The target is a CopG family transcriptional regulator from Oxalobacteraceae.

Target sequence: MKNVSKIGRTPKGATSQPLGVRLAPDEVLEVETFAAAQQRSRAWFLRFLILRGLADYKRELATQTTH

Starting minibinder: SELDVDIQPAADSERIREARERAKREARQAESEEELLEISRSYVDEFQRIEEEEELEVERRIYIFVFTSKRTGEMLIYIFFVN

The two are predicted to dock like this:
């Protein structure tokens, strides 16, 4: 089967290219478990982790010295 | 559909929530990853349009689309970083 839009797609061309990420089932289970523990959706929790991880990583880089 | 769909927009409003639900319904009908990508890109444009029209406060324009296969348990995530 060819990759053809099914029905009713008429937006002007998309302007964004996403990053694509795949998680294995065991990783998915962890995400689902922790998202549910916070009573939040999986997508919300993933967004939270990405933003937290970016902030943490930037802080880590800032503490690296030239010593 | 063998696909579980979850979407995190960058803002919240009634129109955003309605668009999110439409996007989920359309994604469940997709027959390929190419269709999923097209739907995701289309709805990022729609979210941005609503955000502008309603003058919603958006701190970070990051949109997350999560597609989980019920058959395999694998997850495909599209992350849109928009300026």
């Amino acid at each position: 089967m060819k990759n053809v839009s099914k029905i009713g797609r008429t937006p002007k061309g998309a302007t964004s290219q996403p990053l694509g990420v795949r998680l294995a089932p065991d990783e998915v289970l962890e995400v689902e478990t922790f998202a549910a523990a916070q009573q939040r959706s999986r997508a919300w929790f993933l967004r939270f982790l990405i933003l937290r991880g970016l902030a943490d990583y930037k802080r880590e880089l800032a503490t690296q010295t030239t010593h | 559909s063998e696909l579980d769909v979850d979407i995190q927009p960058a803002a919240d409003s009634e129109r955003i929530r309605e668009a999110r639900e439409r996007a989920k319904r359309e994604a469940r009908q997709a027959e390929s990853e190419e269709e999923l990508l097209e739907i995701s890109r289309s709805y990022v444009d729609e979210f941005q349009r609503i955000e502008e029209e309603e003058e919603l406060e958006v701190e970070r324009r990051i949109y997350i689309f999560v597609f989980t296969s019920k058959r395999t348990g694998e997850m495909l995530i599209y992350i849109f970083f928009v300026n």

All structures and outcomes here come from comparing computed models, and none is measured.

## Variant 1: D6->E

With the starting design as the reference, the predicted binding outcome for D6->E is a loss. On the binder's first strand, D6 hydrogen bonds to target S41 and the backbone of R42 and A43. Glutamate keeps the backbone bonds and adds a salt bridge to R42, but loses S41. The shorter acid probably fits this site better, and D6 stays.

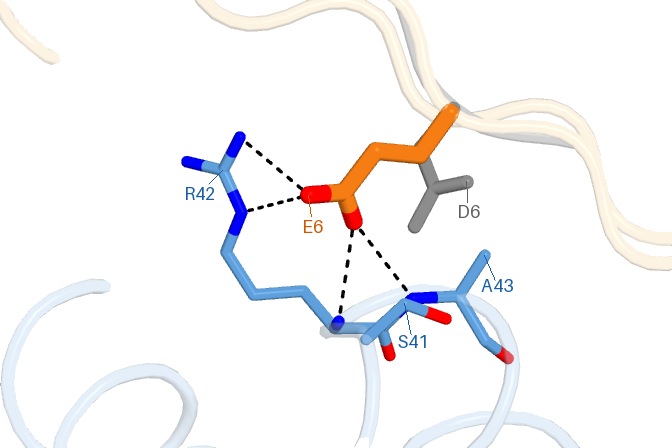
D6->E, with the old side chain in gray, the new one in orange, and target S41, R42 and A43 in blue. Dashes in these pictures mark polar contacts in a single prediction; only those that persist from model to model count as bonds in the text.

## Variant 2: F80->K

The prediction for F80->K is a large loss in affinity. F80, on the binder's third strand, rests against target S16 and P18. Lysine touches both and adds hydrogen bonds to S16, while binder D45 loses its bond to target T15. The new bonds apparently cannot replace a ring lying against proline.

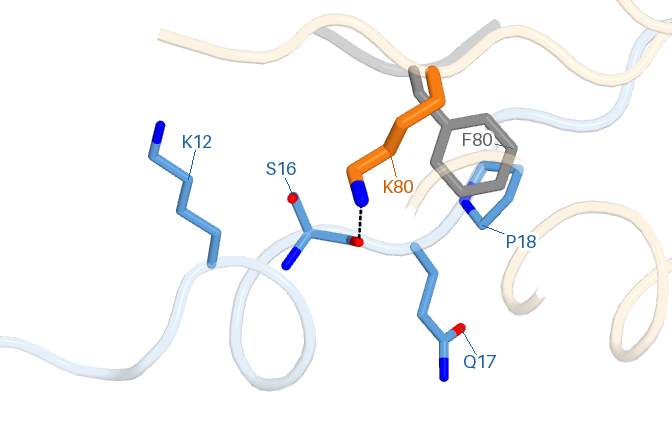
F80->K beside target K12, S16, Q17 and P18.

## Variant 3: E34->R

The computed effect of E34->R on affinity is strongly detrimental. E34, in the binder's second helix, has no consistent contact with the target, and the variant cannot be placed on the target reliably. The charge reversal may matter, but the contacts do not explain the result.

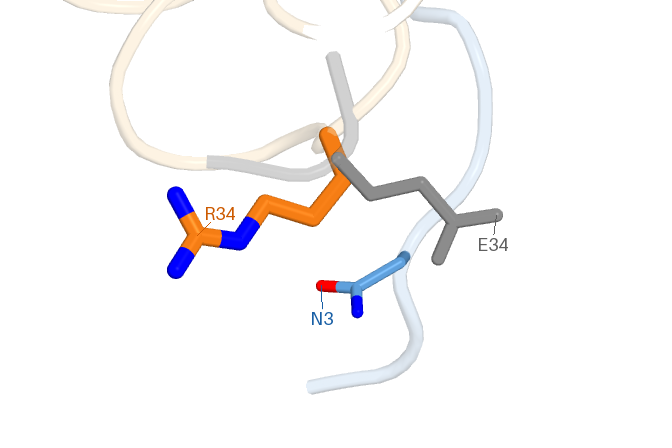
E34->R near target N3, with the variant laid onto the reference pose.

## Variant 4: F81->L

Relative to the reference, F81->L is predicted to disfavor complex formation. The ring of binder F81, on the third strand, lies against target L19, whereas leucine only grazes L19 and S16. The smaller side chain probably lacks the reach to cover this hydrophobic spot.

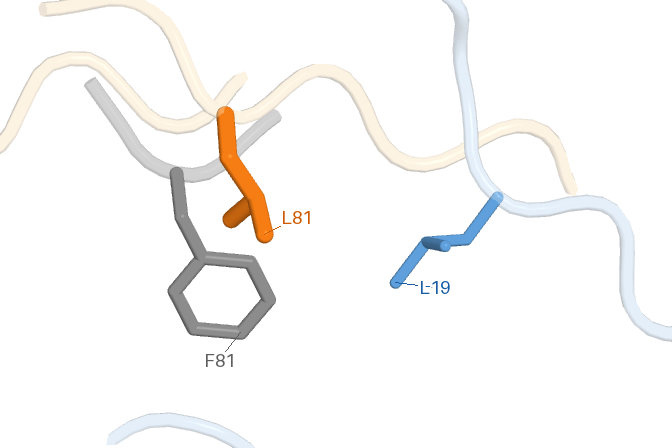
F81->L beside target L19.

## Variant 5: Q8->H

For Q8->H, modelled binding is steady. On the binder's first strand, histidine meets target A43, W44 and R47 just as glutamine does, which may be why little changes. The starting design remains the reference.

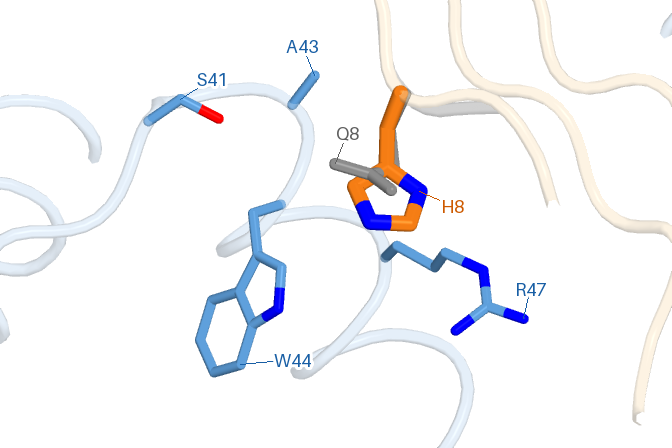
Q8->H among target S41, A43, W44 and R47.

## Variant 6: Q8->A, A11->G and F80->H

Against the reference, the predicted outcome for Q8->A, A11->G and F80->H together is a gain in binding. Binder A8 keeps target A43 and R47 but gives up W44, and H80 keeps target P18 but gives up S16. Binder loop position 11 has no lasting contact before or after.

Elsewhere, binder D45, I64 and V66 lose touch with target T15, A43 and L46, respectively. These losses do not explain the gain, and no single swap can take the credit. All three enter the new reference.

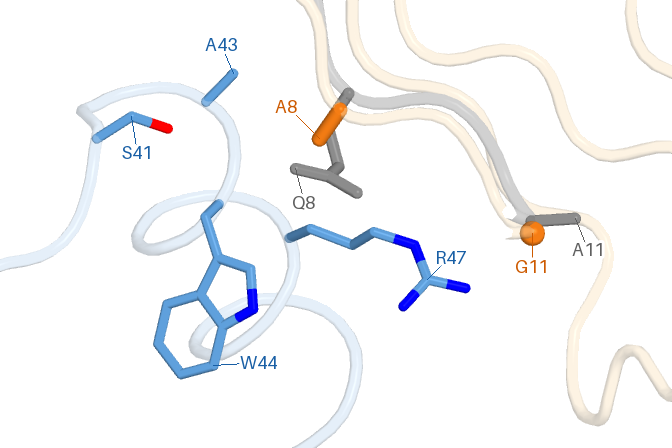
Q8->A and A11->G with target S41, A43, W44 and R47.

## Variant 7: I62->V

The models read I62->V as a probable gain in affinity. On the binder's second strand, valine preserves both the backbone hydrogen bond to target R47 and the packing against L51. Binder F81 now also reaches target L54. Trimming a carbon while keeping a branched, strand-friendly side chain may let the sheet settle more comfortably. V62 is carried forward.

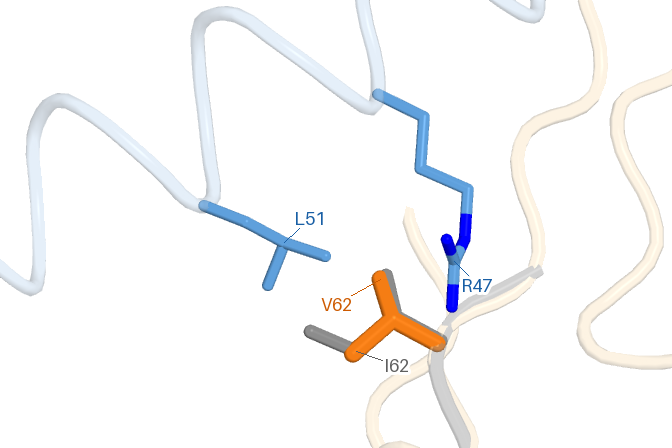
I62->V beside target R47 and L51.

## Variant 8: A10->E

The expected effect of A10->E on affinity is detrimental. This binder loop residue only brushes the target, at R47 before and S41 after. The larger change is at binder D6, which trades its hydrogen bonds to target S41 and the R42 and A43 backbone for a salt bridge with R42. As with D6->E, the salt bridge seems a poor exchange.

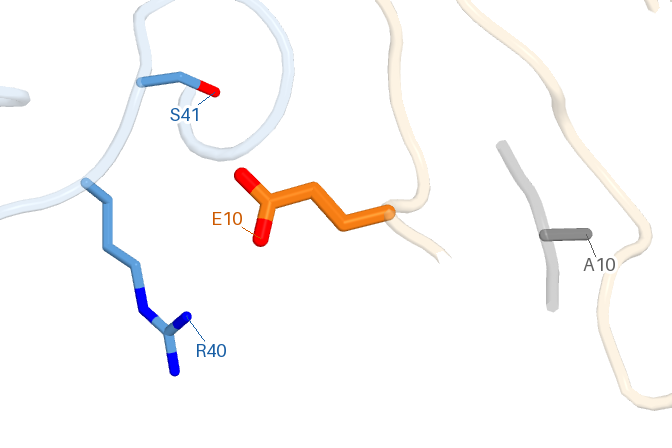
A10->E near target R40 and S41, with the old binder laid onto the new pose.

## Variant 9: V66->M

Compared with the reference, V66->M seems to disfavor complex formation in the models. V66, on the binder's second strand, touches target A43, and methionine extends to R42 and L46 as well. However, binder T68 loses its hydrogen bond to target R42, suggesting that the longer side chain crowds its surroundings.

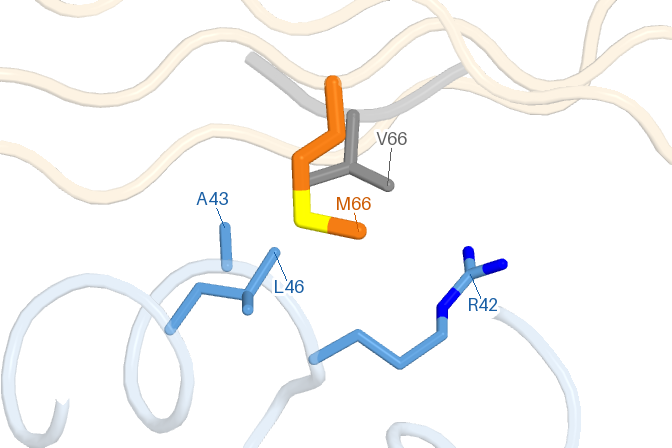
V66->M among target R42, A43 and L46.

## Variant 10: G73->I

For G73->I, predicted binding is about level. Glycine at this spot on the binder's third strand scarcely reaches target P25 and V28. Isoleucine sits against both, but binder Y78 loses contact with target P18. The changes may offset each other, and G73 stays.

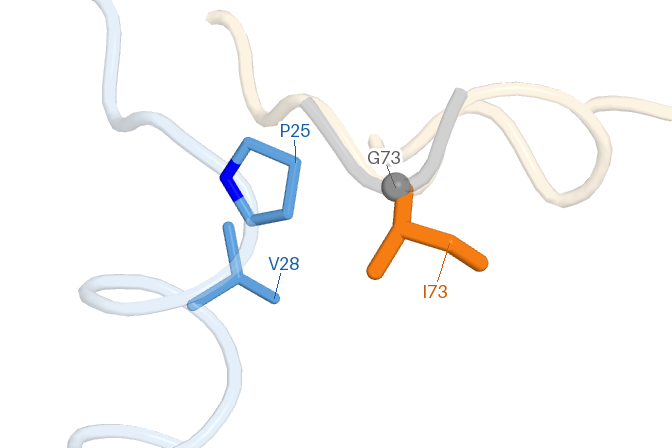
G73->I beside target P25 and V28.

## Variant 11: V66->T

The computed binding outcome for V66->T, set against the reference, is a gain. Threonine keeps valine's contact with target A43, while binder I77 loses target L46. Threonine has a similar size and branching, and its hydroxyl may suit the polar surroundings near target R42, though no new contact accounts for the gain. T66 joins the reference.

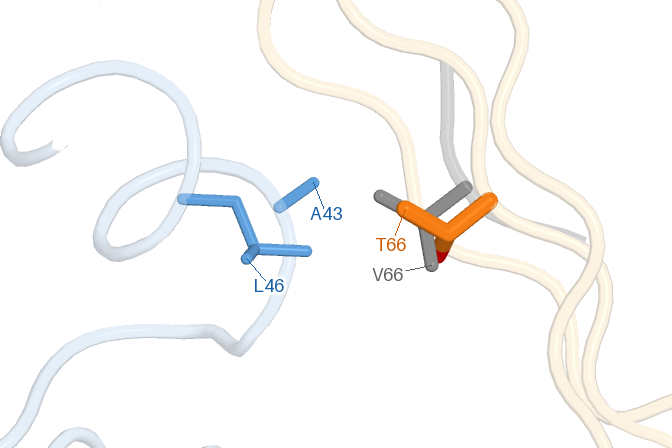
V66->T beside target A43 and L46.

## Variant 12: E74->I, Y78->M and I79->V

Taken together, E74->I, Y78->M and I79->V are modelled as a probable loss in affinity. All lie on the binder's third strand. I74 makes firmer contact with target R22 and P25, and V79 retains the backbone pairing with target L19 and the contact with I50. M78 only skims target P18 and L19, where tyrosine lies against P18 and G20. Losing that ring is a plausible cost, but the swaps are not tested separately.

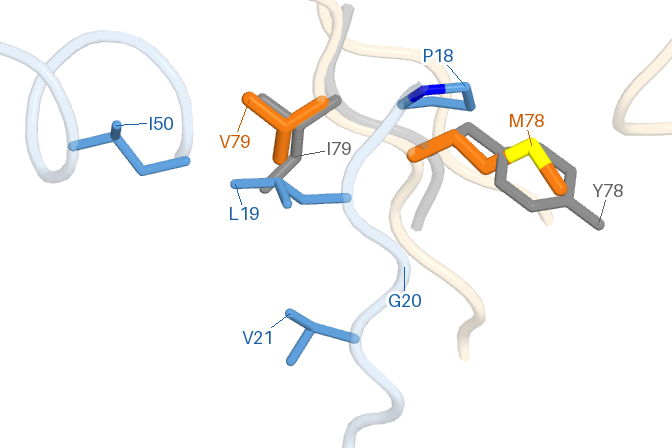
I79->V and Y78->M with target P18, L19, G20, V21 and I50.

## Variant 13: R60->Q

No effect on affinity is expected from R60->Q. This binder loop residue bonds to target R47 through its own backbone and leans on target L51. Glutamine does both, so the positive charge appears dispensable. The reference keeps R60.

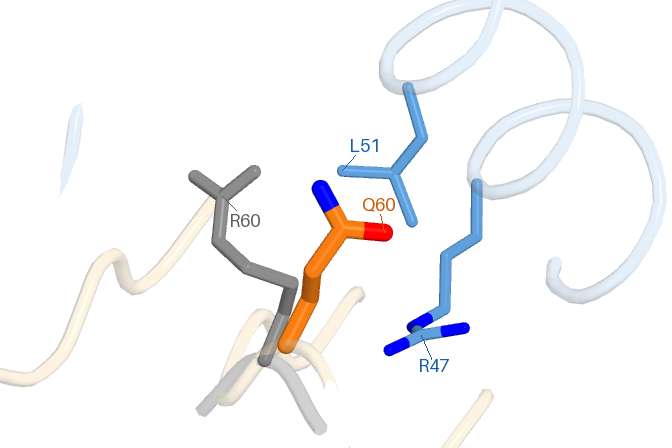
R60->Q beside target R47 and L51.

## Variant 14: T66->W

Relative to the reference, T66->W is predicted to work against complex formation. Where threonine touches target A43, tryptophan also spreads across L23, V28, V31, R42 and L46. Meanwhile, binder M75 loses its backbone pairing and packing with target L23, and binder E33 loses its salt bridge to target R22. As with methionine, bulk here seems to displace more useful interactions.

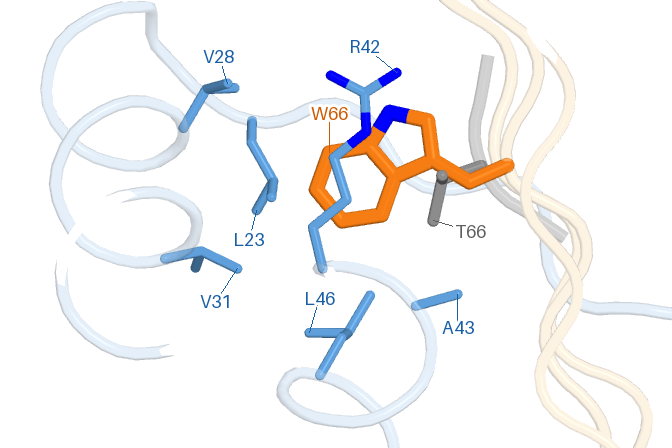
T66->W among target L23, V28, V31, R42, A43 and L46.

## Variant 15: V62->A

For V62->A, computed binding is lower. Alanine keeps the backbone bond to target R47 but no longer reaches L51. Binder R60 also lets go of both residues, and binder R61 meets L51 instead. Alongside I62->V, this suggests a preferred size: valine is compact yet still reaches the leucine.

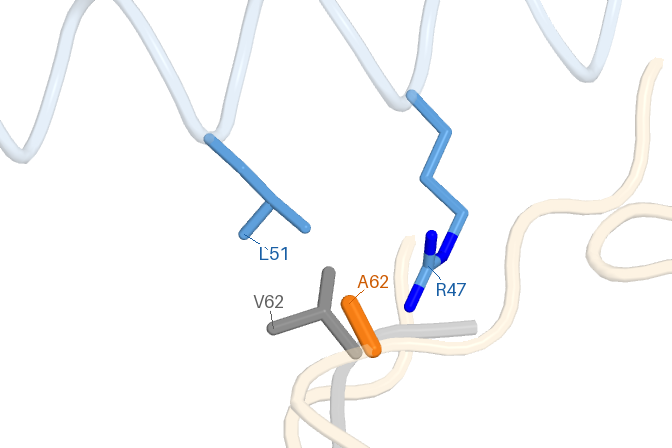
V62->A beside target R47 and L51.

## Variant 16: N83->Q

Against the reference, the predicted binding outcome for N83->Q is a wash. The binder's last residue makes only glancing contact with target T10, and glutamine finds no stable partner, so there is probably little to lose. N83 stays.

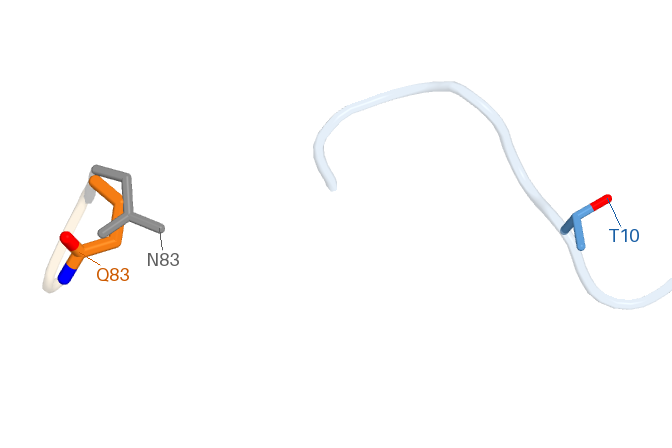
N83->Q near target T10.

## Variant 17: D4->T

The models suggest that D4->T makes no real difference to affinity. D4, on the binder's first strand, forms a salt bridge with target R42, which threonine hardly reaches. Binder D6 and M75 gain contact with that arginine, so the bridge may be either minor or compensated. D4 stays.

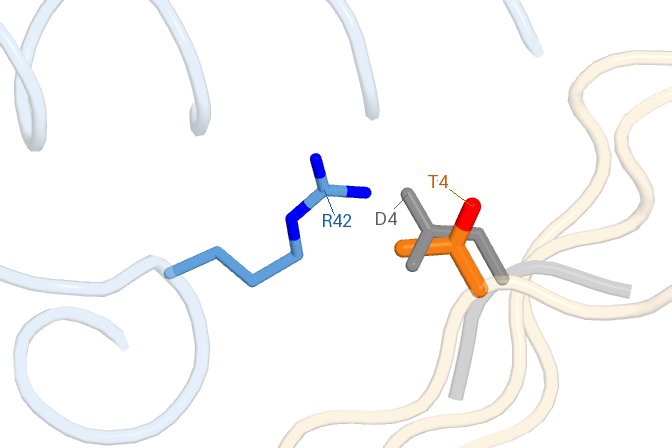
D4->T beside target R42.

## Variant 18: N83->R

The expected effect of N83->R on affinity is negligible. Like glutamine, arginine gives up the faint contact with target T10 and settles on nothing else, consistent with a chain end that contributes little. The reference is unchanged.

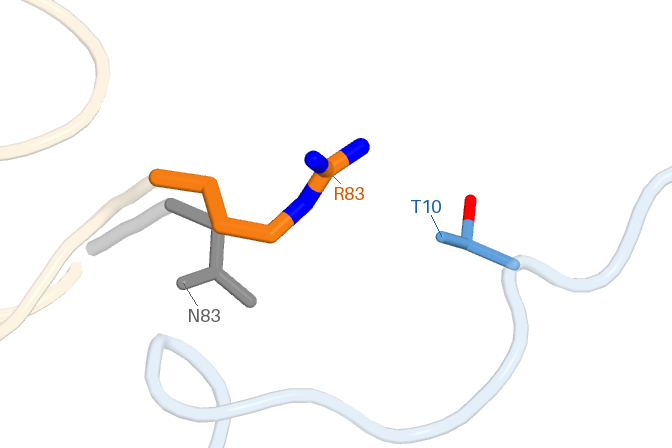
N83->R near target T10.

## Variant 19: G73->S

Compared with the reference, G73->S is predicted to leave complex formation unaffected. Serine firms up glycine's light contact with target P25, and binder E74 meets that proline too. As with isoleucine, added contact here brings no apparent benefit, and the swap is not kept.

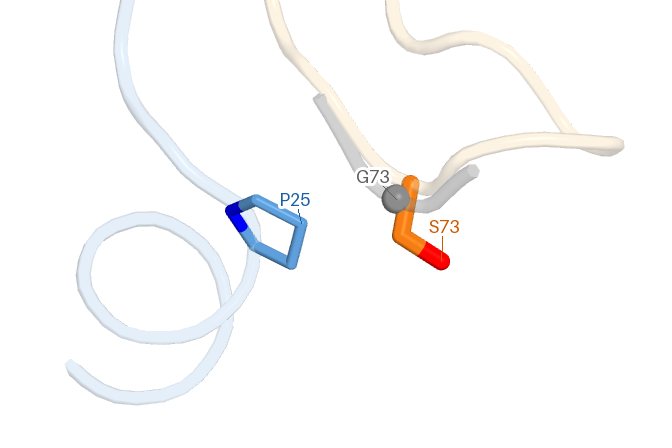
G73->S beside target P25.

## The resulting design

The best design overall is variant 11, which carries Q8->A, A11->G, I62->V, V66->T and F80->H. It is predicted to bind far better than the starting design, and its interface is modelled with confidence.

Final sequence: SELDVDIAPAGDSERIREARERAKREARQAESEEELLEISRSYVDEFQRIEEEEELEVERRVYIFTFTSKRTGEMLIYIHFVN

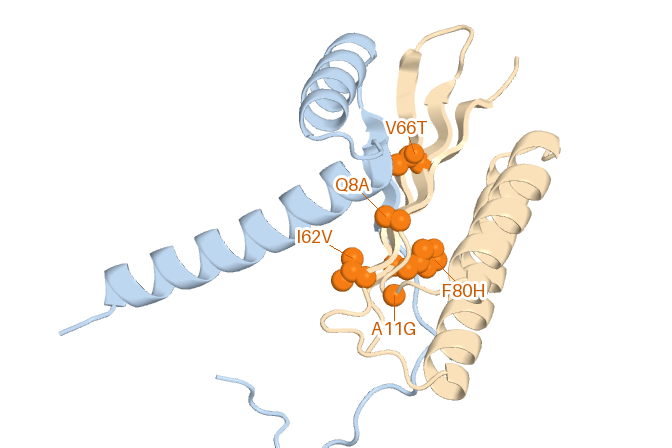
The whole final complex, with the target in pale blue, the binder in pale orange and side chains that differ from the start as orange spheres.

## What the predictions favor

The favored binder pairs its third strand with the target's strand, joining the backbones of binder M75, I77 and I79 to target L23, V21 and L19. Hydrophobic side chains line this pairing, with binder F81 preferred over leucine against target L19. Rings seem to suit target P18: phenylalanine or histidine at binder position 80, and perhaps tyrosine at 78, although the evidence for H80 and Y78 comes from combined swaps.

Against the target's helix, the predictions favor compact side chains. Binder position 6 is best served by aspartate, hydrogen bonded to target S41 and the R42 and A43 backbone. Binder position 62 prefers valine against target L51, and position 66 prefers threonine against target A43. Binder positions 4, 60, 73 and 83 tolerate the swaps tried without gaining from them.

The predictions argue against bulk at binder position 66, alanine at 62, lysine at 80, arginine at 34 and glutamate at 6 or 10. Extra packing or a new salt bridge tends not to pay when it costs the hydrogen bonds of binder D6, T68 or M75.